Researcher: The target is a Mor transcription activator domain-containing protein from Gammaproteobacteria: MEMPDLNNIETSQLPHSLQSLIECIGIENAYHLTCAFGGRPKYIPKHRERTKLADVLPAEALDALIERFAGIALEIPKADHFQRQLRNQQIQRESADGLSRSLLADKYGLSLRQIGNIRRQEHHAR

The starting minibinder is: GPPTFAELERRARRVFEEALRKAKSEEEREEIRFGYRLIMAPARRHGSKAALEDLMDMLRLYGQ

Modeller: All structures and binding changes discussed here are computed predictions, not observations.

Researcher: In the first round, should E28D in the binder be avoided?

Modeller: No, it greatly boosts predicted binding and is carried forward. The shorter acid on helix 2 keeps the salt bridge to target R50. Nearby, binder E31 gains a hydrogen bond to target Y43 and contact with P45, while binder E27 trades its salt bridge with target K46 for a hydrogen bond to H47. Binder D54 loses contact with target K42. The benefit may come from this wider resettling.

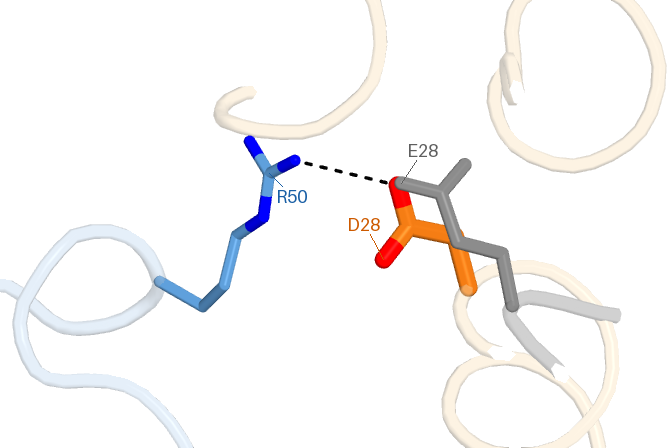
E28D beside target R50, with the old side chain gray, the new one orange and target residues blue. Here and below, any dashes link polar atoms that lie close in one sampled model; some don't hold up in repeat predictions, and the text doesn't count them.

Researcher: Does F34R cost us anything in binding?

Modeller: No, modelled binding improves, so it stays. Arginine on helix 2 lies against target Y43 as phenylalanine did, and also reaches target G71, hydrogen bonding to its backbone. That bond, which phenylalanine's ring cannot make, may help here.

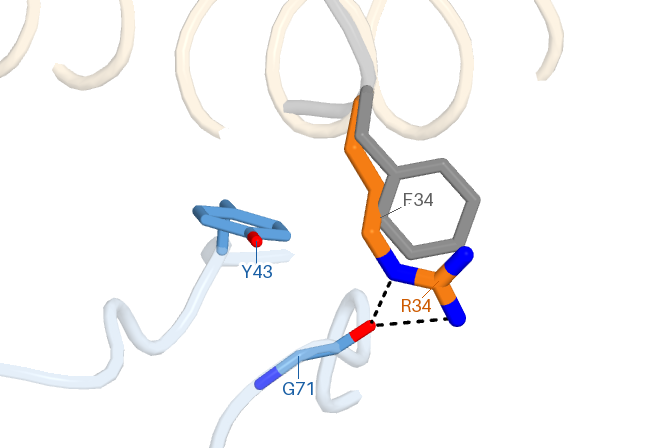
F34R with target Y43 and G71.

Researcher: Is E31Q a gain or a loss?

Modeller: Seemingly neither in the prediction, so E31 remains. Glutamine on helix 2 preserves the hydrogen bonds to target Y43 and the K46 backbone, but loses contact with P45. Binder E27 and D57 pick up packing against target H47 and K52, respectively. In this design, a neutral amide appears able to replace the acid.

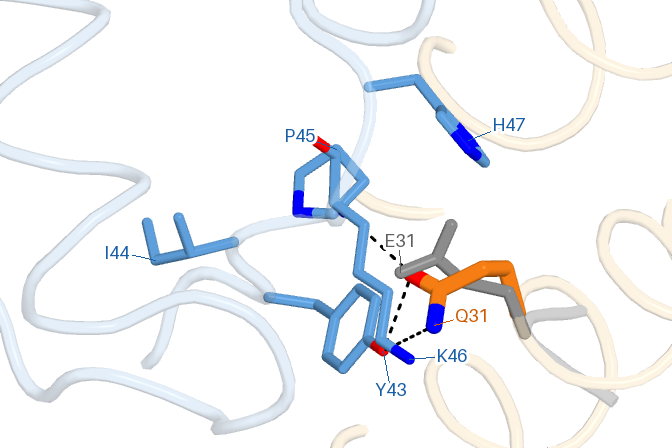
E31Q with target Y43, I44, P45, K46 and H47.

Researcher: How would M58R change engagement with the target?

Modeller: It sharply weakens predicted engagement and is dropped. Methionine on helix 3 rests against target Y43 and P45, whereas the arginine variant cannot be placed reliably. A long, positive side chain probably fits poorly near target K42, R50 and K52.

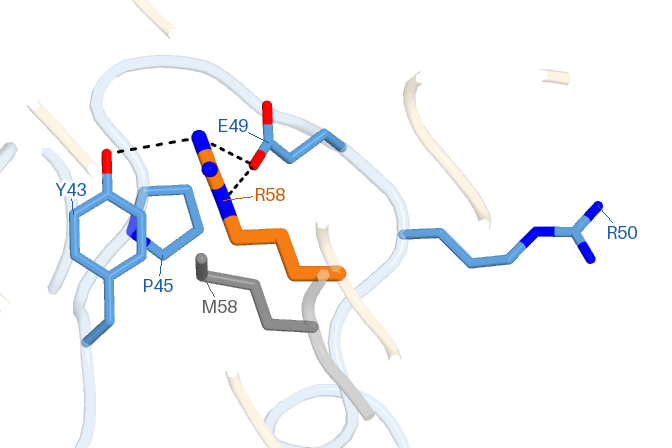
M58R with target Y43, P45, E49 and R50.

Researcher: If G35Y were the only difference from the best design so far, would binding remain the same?

Modeller: No, it is predicted to fall steeply, so glycine stays. Binder G35 on helix 2 only grazes target Y43, and with tyrosine no dependable binding arrangement emerges. There may be too little room for a rigid ring.

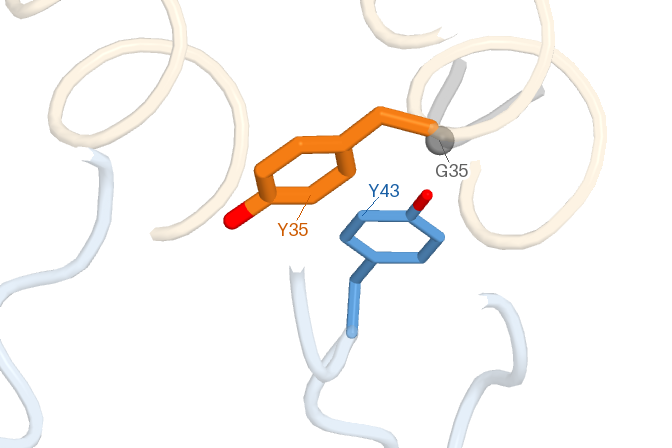
G35Y with target Y43.

Researcher: Does D54K leave affinity intact?

Modeller: No, expected affinity drops sharply, and D54 is retained. This helix 3 aspartate touches target F37 and forms a salt bridge with R40. Lysine would turn that attraction into repulsion, which may be why the variant's placement is uncertain.

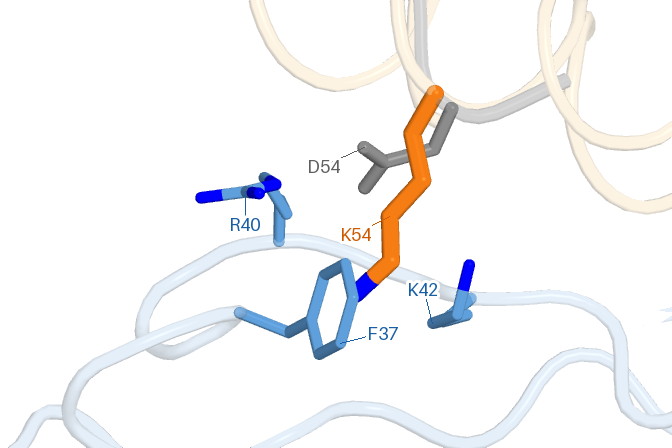
D54K laid onto the earlier design's pose, with target F37, R40 and K42.

Researcher: Should I39V be avoided?

Modeller: Not necessarily; it is predicted to be about neutral, though I39 stays. Isoleucine on helix 2 spans target P41, K42 and Y43, while valine, one carbon smaller, reaches only Y43. The extra reach seems to add little.

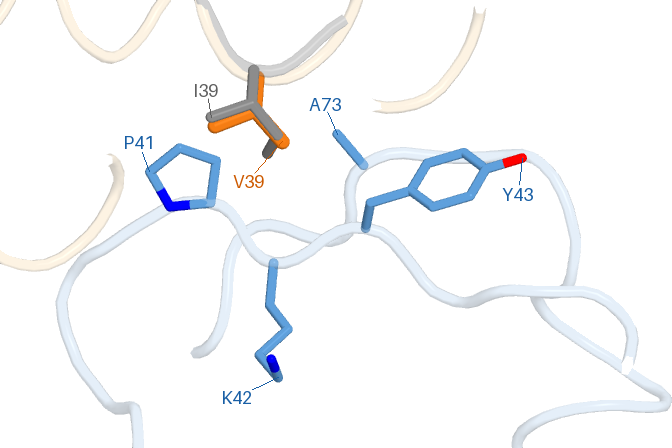
I39V with target P41, K42, Y43 and A73.

Researcher: Does R29A cost any binding?

Modeller: No, computed binding holds, without a gain to carry forward. Neither arginine nor alanine at this helix 2 position makes lasting contact with the target, which probably explains the indifference.

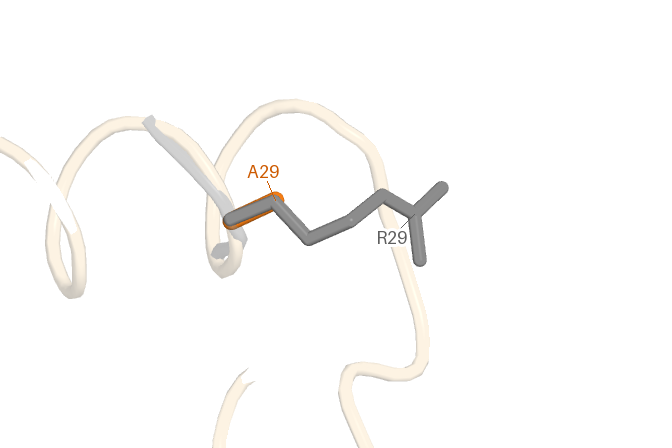
R29A, with no target residue close enough to draw.

Researcher: Is Y62Q a gain or a loss, in your view?

Modeller: A predicted loss, so tyrosine stays. Both side chains meet target R50 from the end of helix 3, but the broad ring may support arginine better. The hydrogen bonds from binder E27 to target H47 and from the binder's L61 backbone to target R50 also disappear, although binder D57 gains contact with target K52.

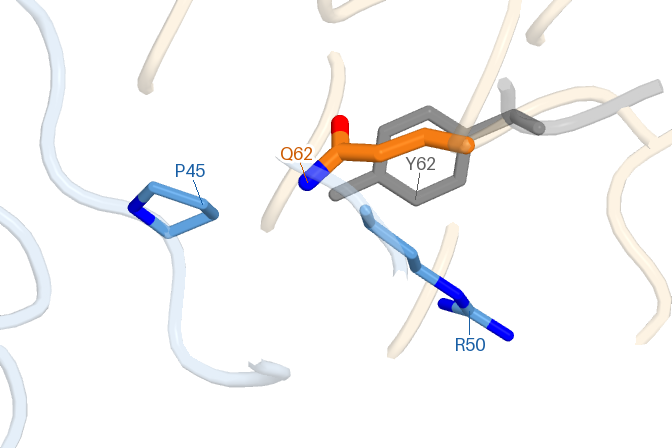
Y62Q with target P45 and R50.

Researcher: How would L61D change engagement?

Modeller: It weakens modelled engagement and is set aside. Leucine on helix 3 nestles against target R50 and T51. Aspartate keeps the backbone hydrogen bond to R50 but loses that packing and forms no salt bridge. Even beside a positive residue, nonpolar bulk seems more useful at this position than negative charge.

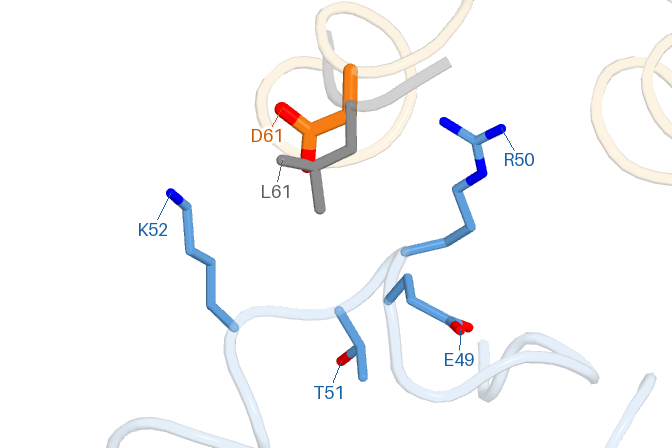
L61D with target E49, R50, T51 and K52.

Researcher: If M58D were the only change, would binding remain the same?

Modeller: No, it is predicted to increase, and M58D joins E28D+F34R in the best design so far. Methionine's contacts with target Y43 and P45 give way to a salt bridge with K42, packing and a hydrogen bond with T51, and a hydrogen bond to the K52 backbone. Binder L61 loses its backbone bond to target R50. A positive, polar patch would explain why aspartate helps where arginine hurts.

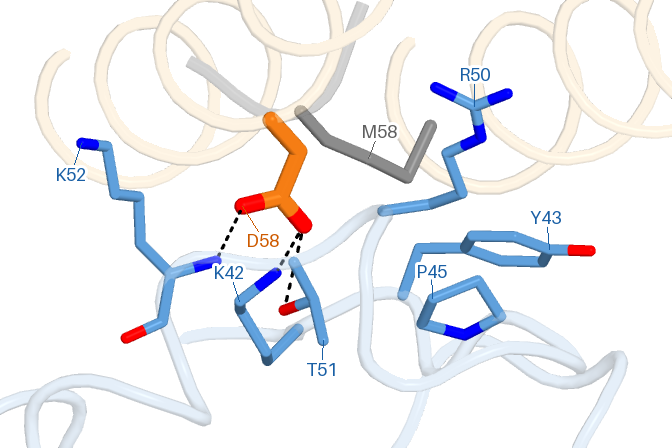
M58D with target K42, Y43, P45, R50, T51 and K52.

Researcher: Does R34E leave that design's affinity intact?

Modeller: Yes, predicted affinity is about the same, and R34 stays. Glutamate only brushes target Y43 and G71 and loses the bond to the G71 backbone, while binder E27 loses its bond to target H47. Despite their apparent earlier benefit, arginine's contacts look dispensable in this design.

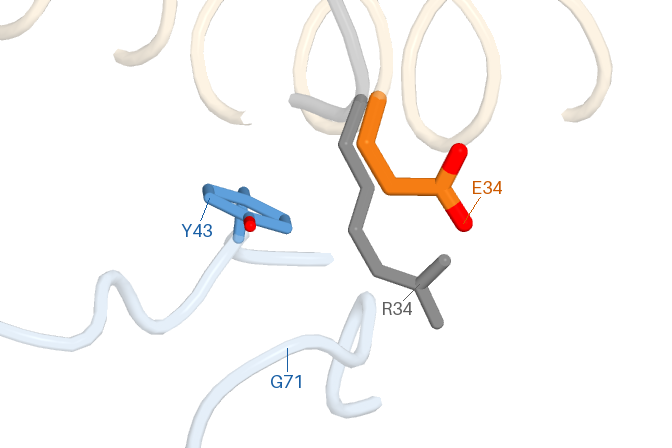
R34E with target Y43 and G71.

Researcher: Should D28L be avoided?

Modeller: Not necessarily; it is computed to be neutral, and D28 remains. Leucine gives up the salt bridge to target R50 and finds no stable partner. Binder E27 loses its bond to target H47, while binder L61 regains its backbone bond to target R50. The salt bridge thus seems optional here, and it cannot alone explain the first round's large gain, since glutamate makes it too.

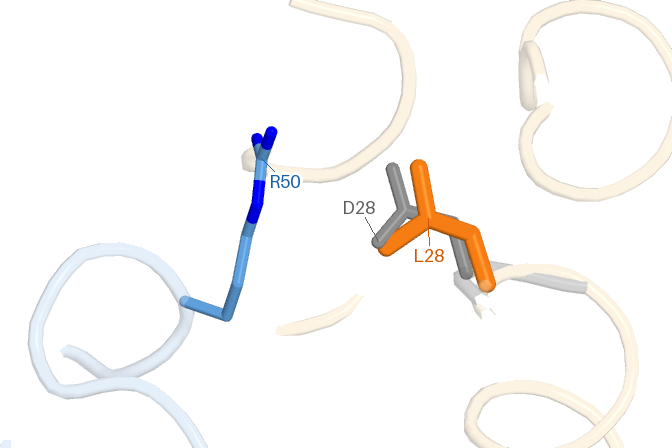
D28L with target R50.

Researcher: Does P42D cost us anything?

Modeller: No, predicted binding holds, though proline is kept. Both residues touch target P41 from helix 2. Aspartate also brings a negative charge close to target E75, apparently without a net penalty.

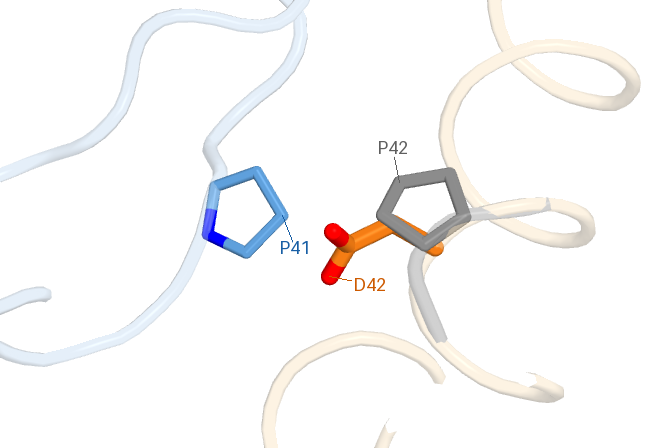
P42D with target P41.

Researcher: Would you call A6E a gain or a loss?

Modeller: A wash in the prediction, so A6 stays. This helix 1 position has no persistent target contact with either side chain. Binder L61 recovers its backbone bond to target R50, with no evident benefit.

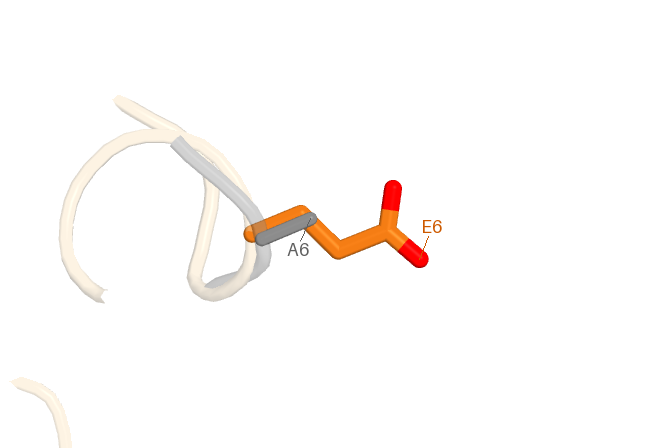
A6E, with no target residue near enough to show.

Researcher: How would E31Q change engagement now that the binder carries D58?

Modeller: It greatly weakens predicted engagement and is rejected. Glutamate sits against target Y43, P45 and K46, hydrogen bonding to Y43 and the K46 backbone. Glutamine instead meets target G71 and I72 and bonds to the A73 backbone, suggesting that the binder has shifted. The same substitution is neutral alongside binder M58, so its effect appears to depend on position 58, though the contacts do not say why.

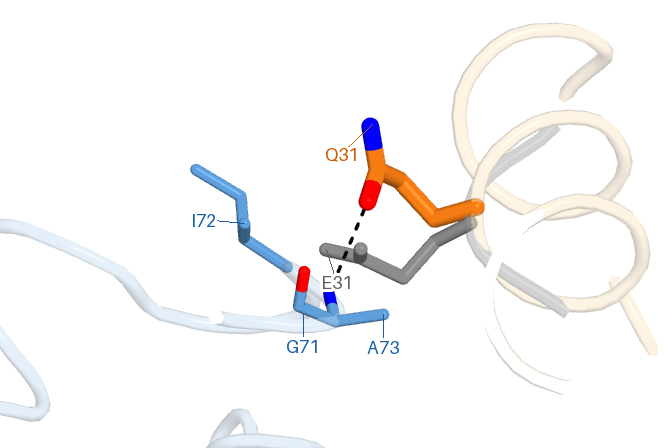
E31Q with the old binder laid onto the new pose, showing target G71, I72 and A73.

Researcher: With G35M as the only difference, would binding remain the same?

Modeller: Yes, roughly, according to the prediction, and G35 stays. Methionine settles against target Y43, and binder L61 regains its backbone bond to target R50. In exchange, binder E31 loses contact with target P45, binder L38 with target Y43, and binder D58 loses its hydrogen bond to target T51. A flexible chain may fit where tyrosine's ring does not, although the two enter different designs.

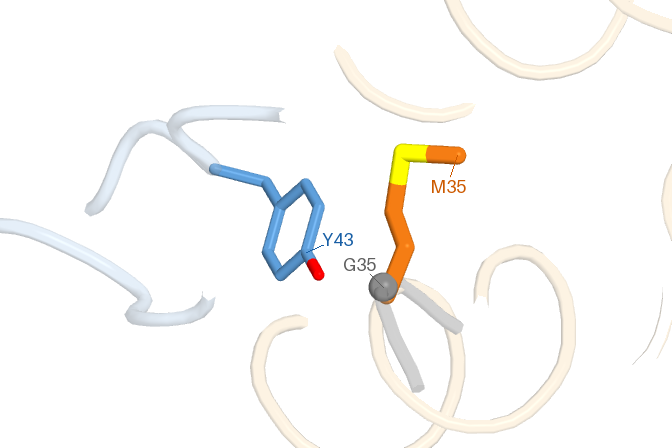
G35M with target Y43.

Researcher: Does R34F leave affinity intact?

Modeller: Yes, expected affinity holds, and R34 is retained. The original phenylalanine touches target Y43 and G71 without the backbone hydrogen bond, and binder E27 loses its bond to target H47. Arginine's earlier advantage is no longer apparent, perhaps because binder D58 now supplies additional anchoring.

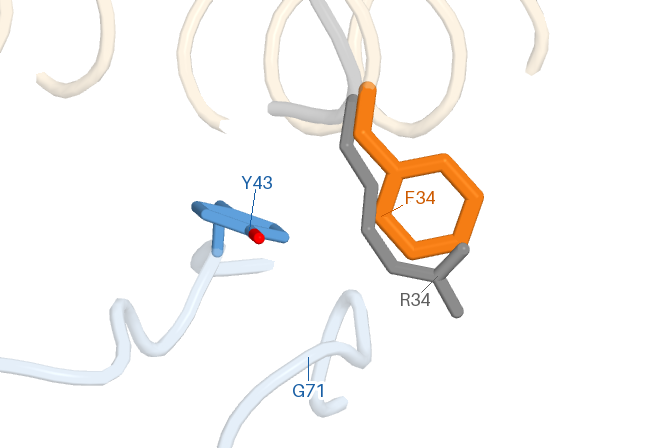
R34F with target Y43 and G71.

Researcher: Should D54F be avoided?

Modeller: Yes, predicted binding drops steeply, so D54 stays. Phenylalanine might seem a suitable neighbour for target F37, but it cannot replace aspartate's salt bridge to target R40, and no trustworthy pose results. Together with D54K, this suggests a need for negative charge, small size or both.

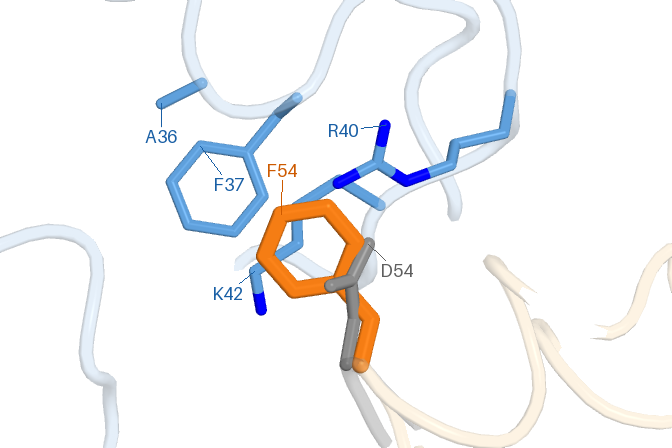
D54F laid onto the earlier design's pose, with target A36, F37, R40 and K42.

Researcher: Which design is best overall?

Modeller: E28D+F34R+M58D, which is predicted to bind far better than the start, with a confidently modelled interface: GPPTFAELERRARRVFEEALRKAKSEEDREEIRRGYRLIMAPARRHGSKAALEDLMDDLRLYGQ

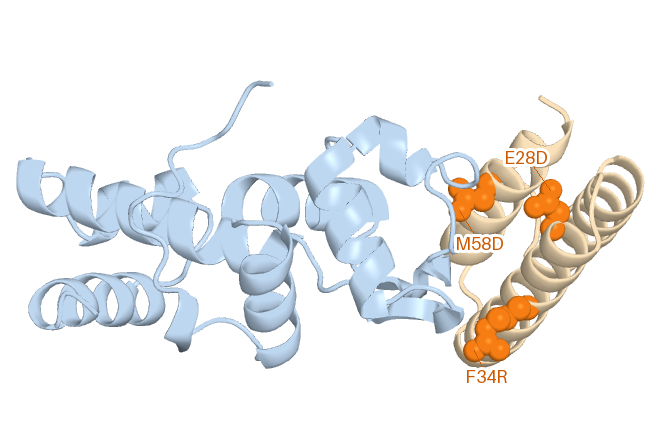
The final complex, with the target pale blue, the binder pale orange and the side chains of E28D+F34R+M58D as orange spheres.

Researcher: What does this target want from a binder?

Modeller: The predictions favor well-placed acids around a patch of nonpolar contact. On helix 3, they favor aspartate at 54 for target R40 and at 58 for target K42, T51 and the K52 backbone, followed by leucine at 61 and tyrosine at 62 against target R50. On helix 2, they favor glutamate at 31 for target Y43 and the K46 backbone, particularly alongside binder D58, and aspartate over glutamate at 28. Binder L38 and I39 cover target Y43 and its neighbours, although L38 is never varied.

Binder positions 6, 29, 39 and 42 tolerate the individual substitutions tried, as do 28 and 34 in the best design. The predictions argue against lysine or phenylalanine at 54, arginine at 58, tyrosine at 35, glutamine at 31 combined with D58, and trading the packing residues at 61 and 62 for smaller polar ones.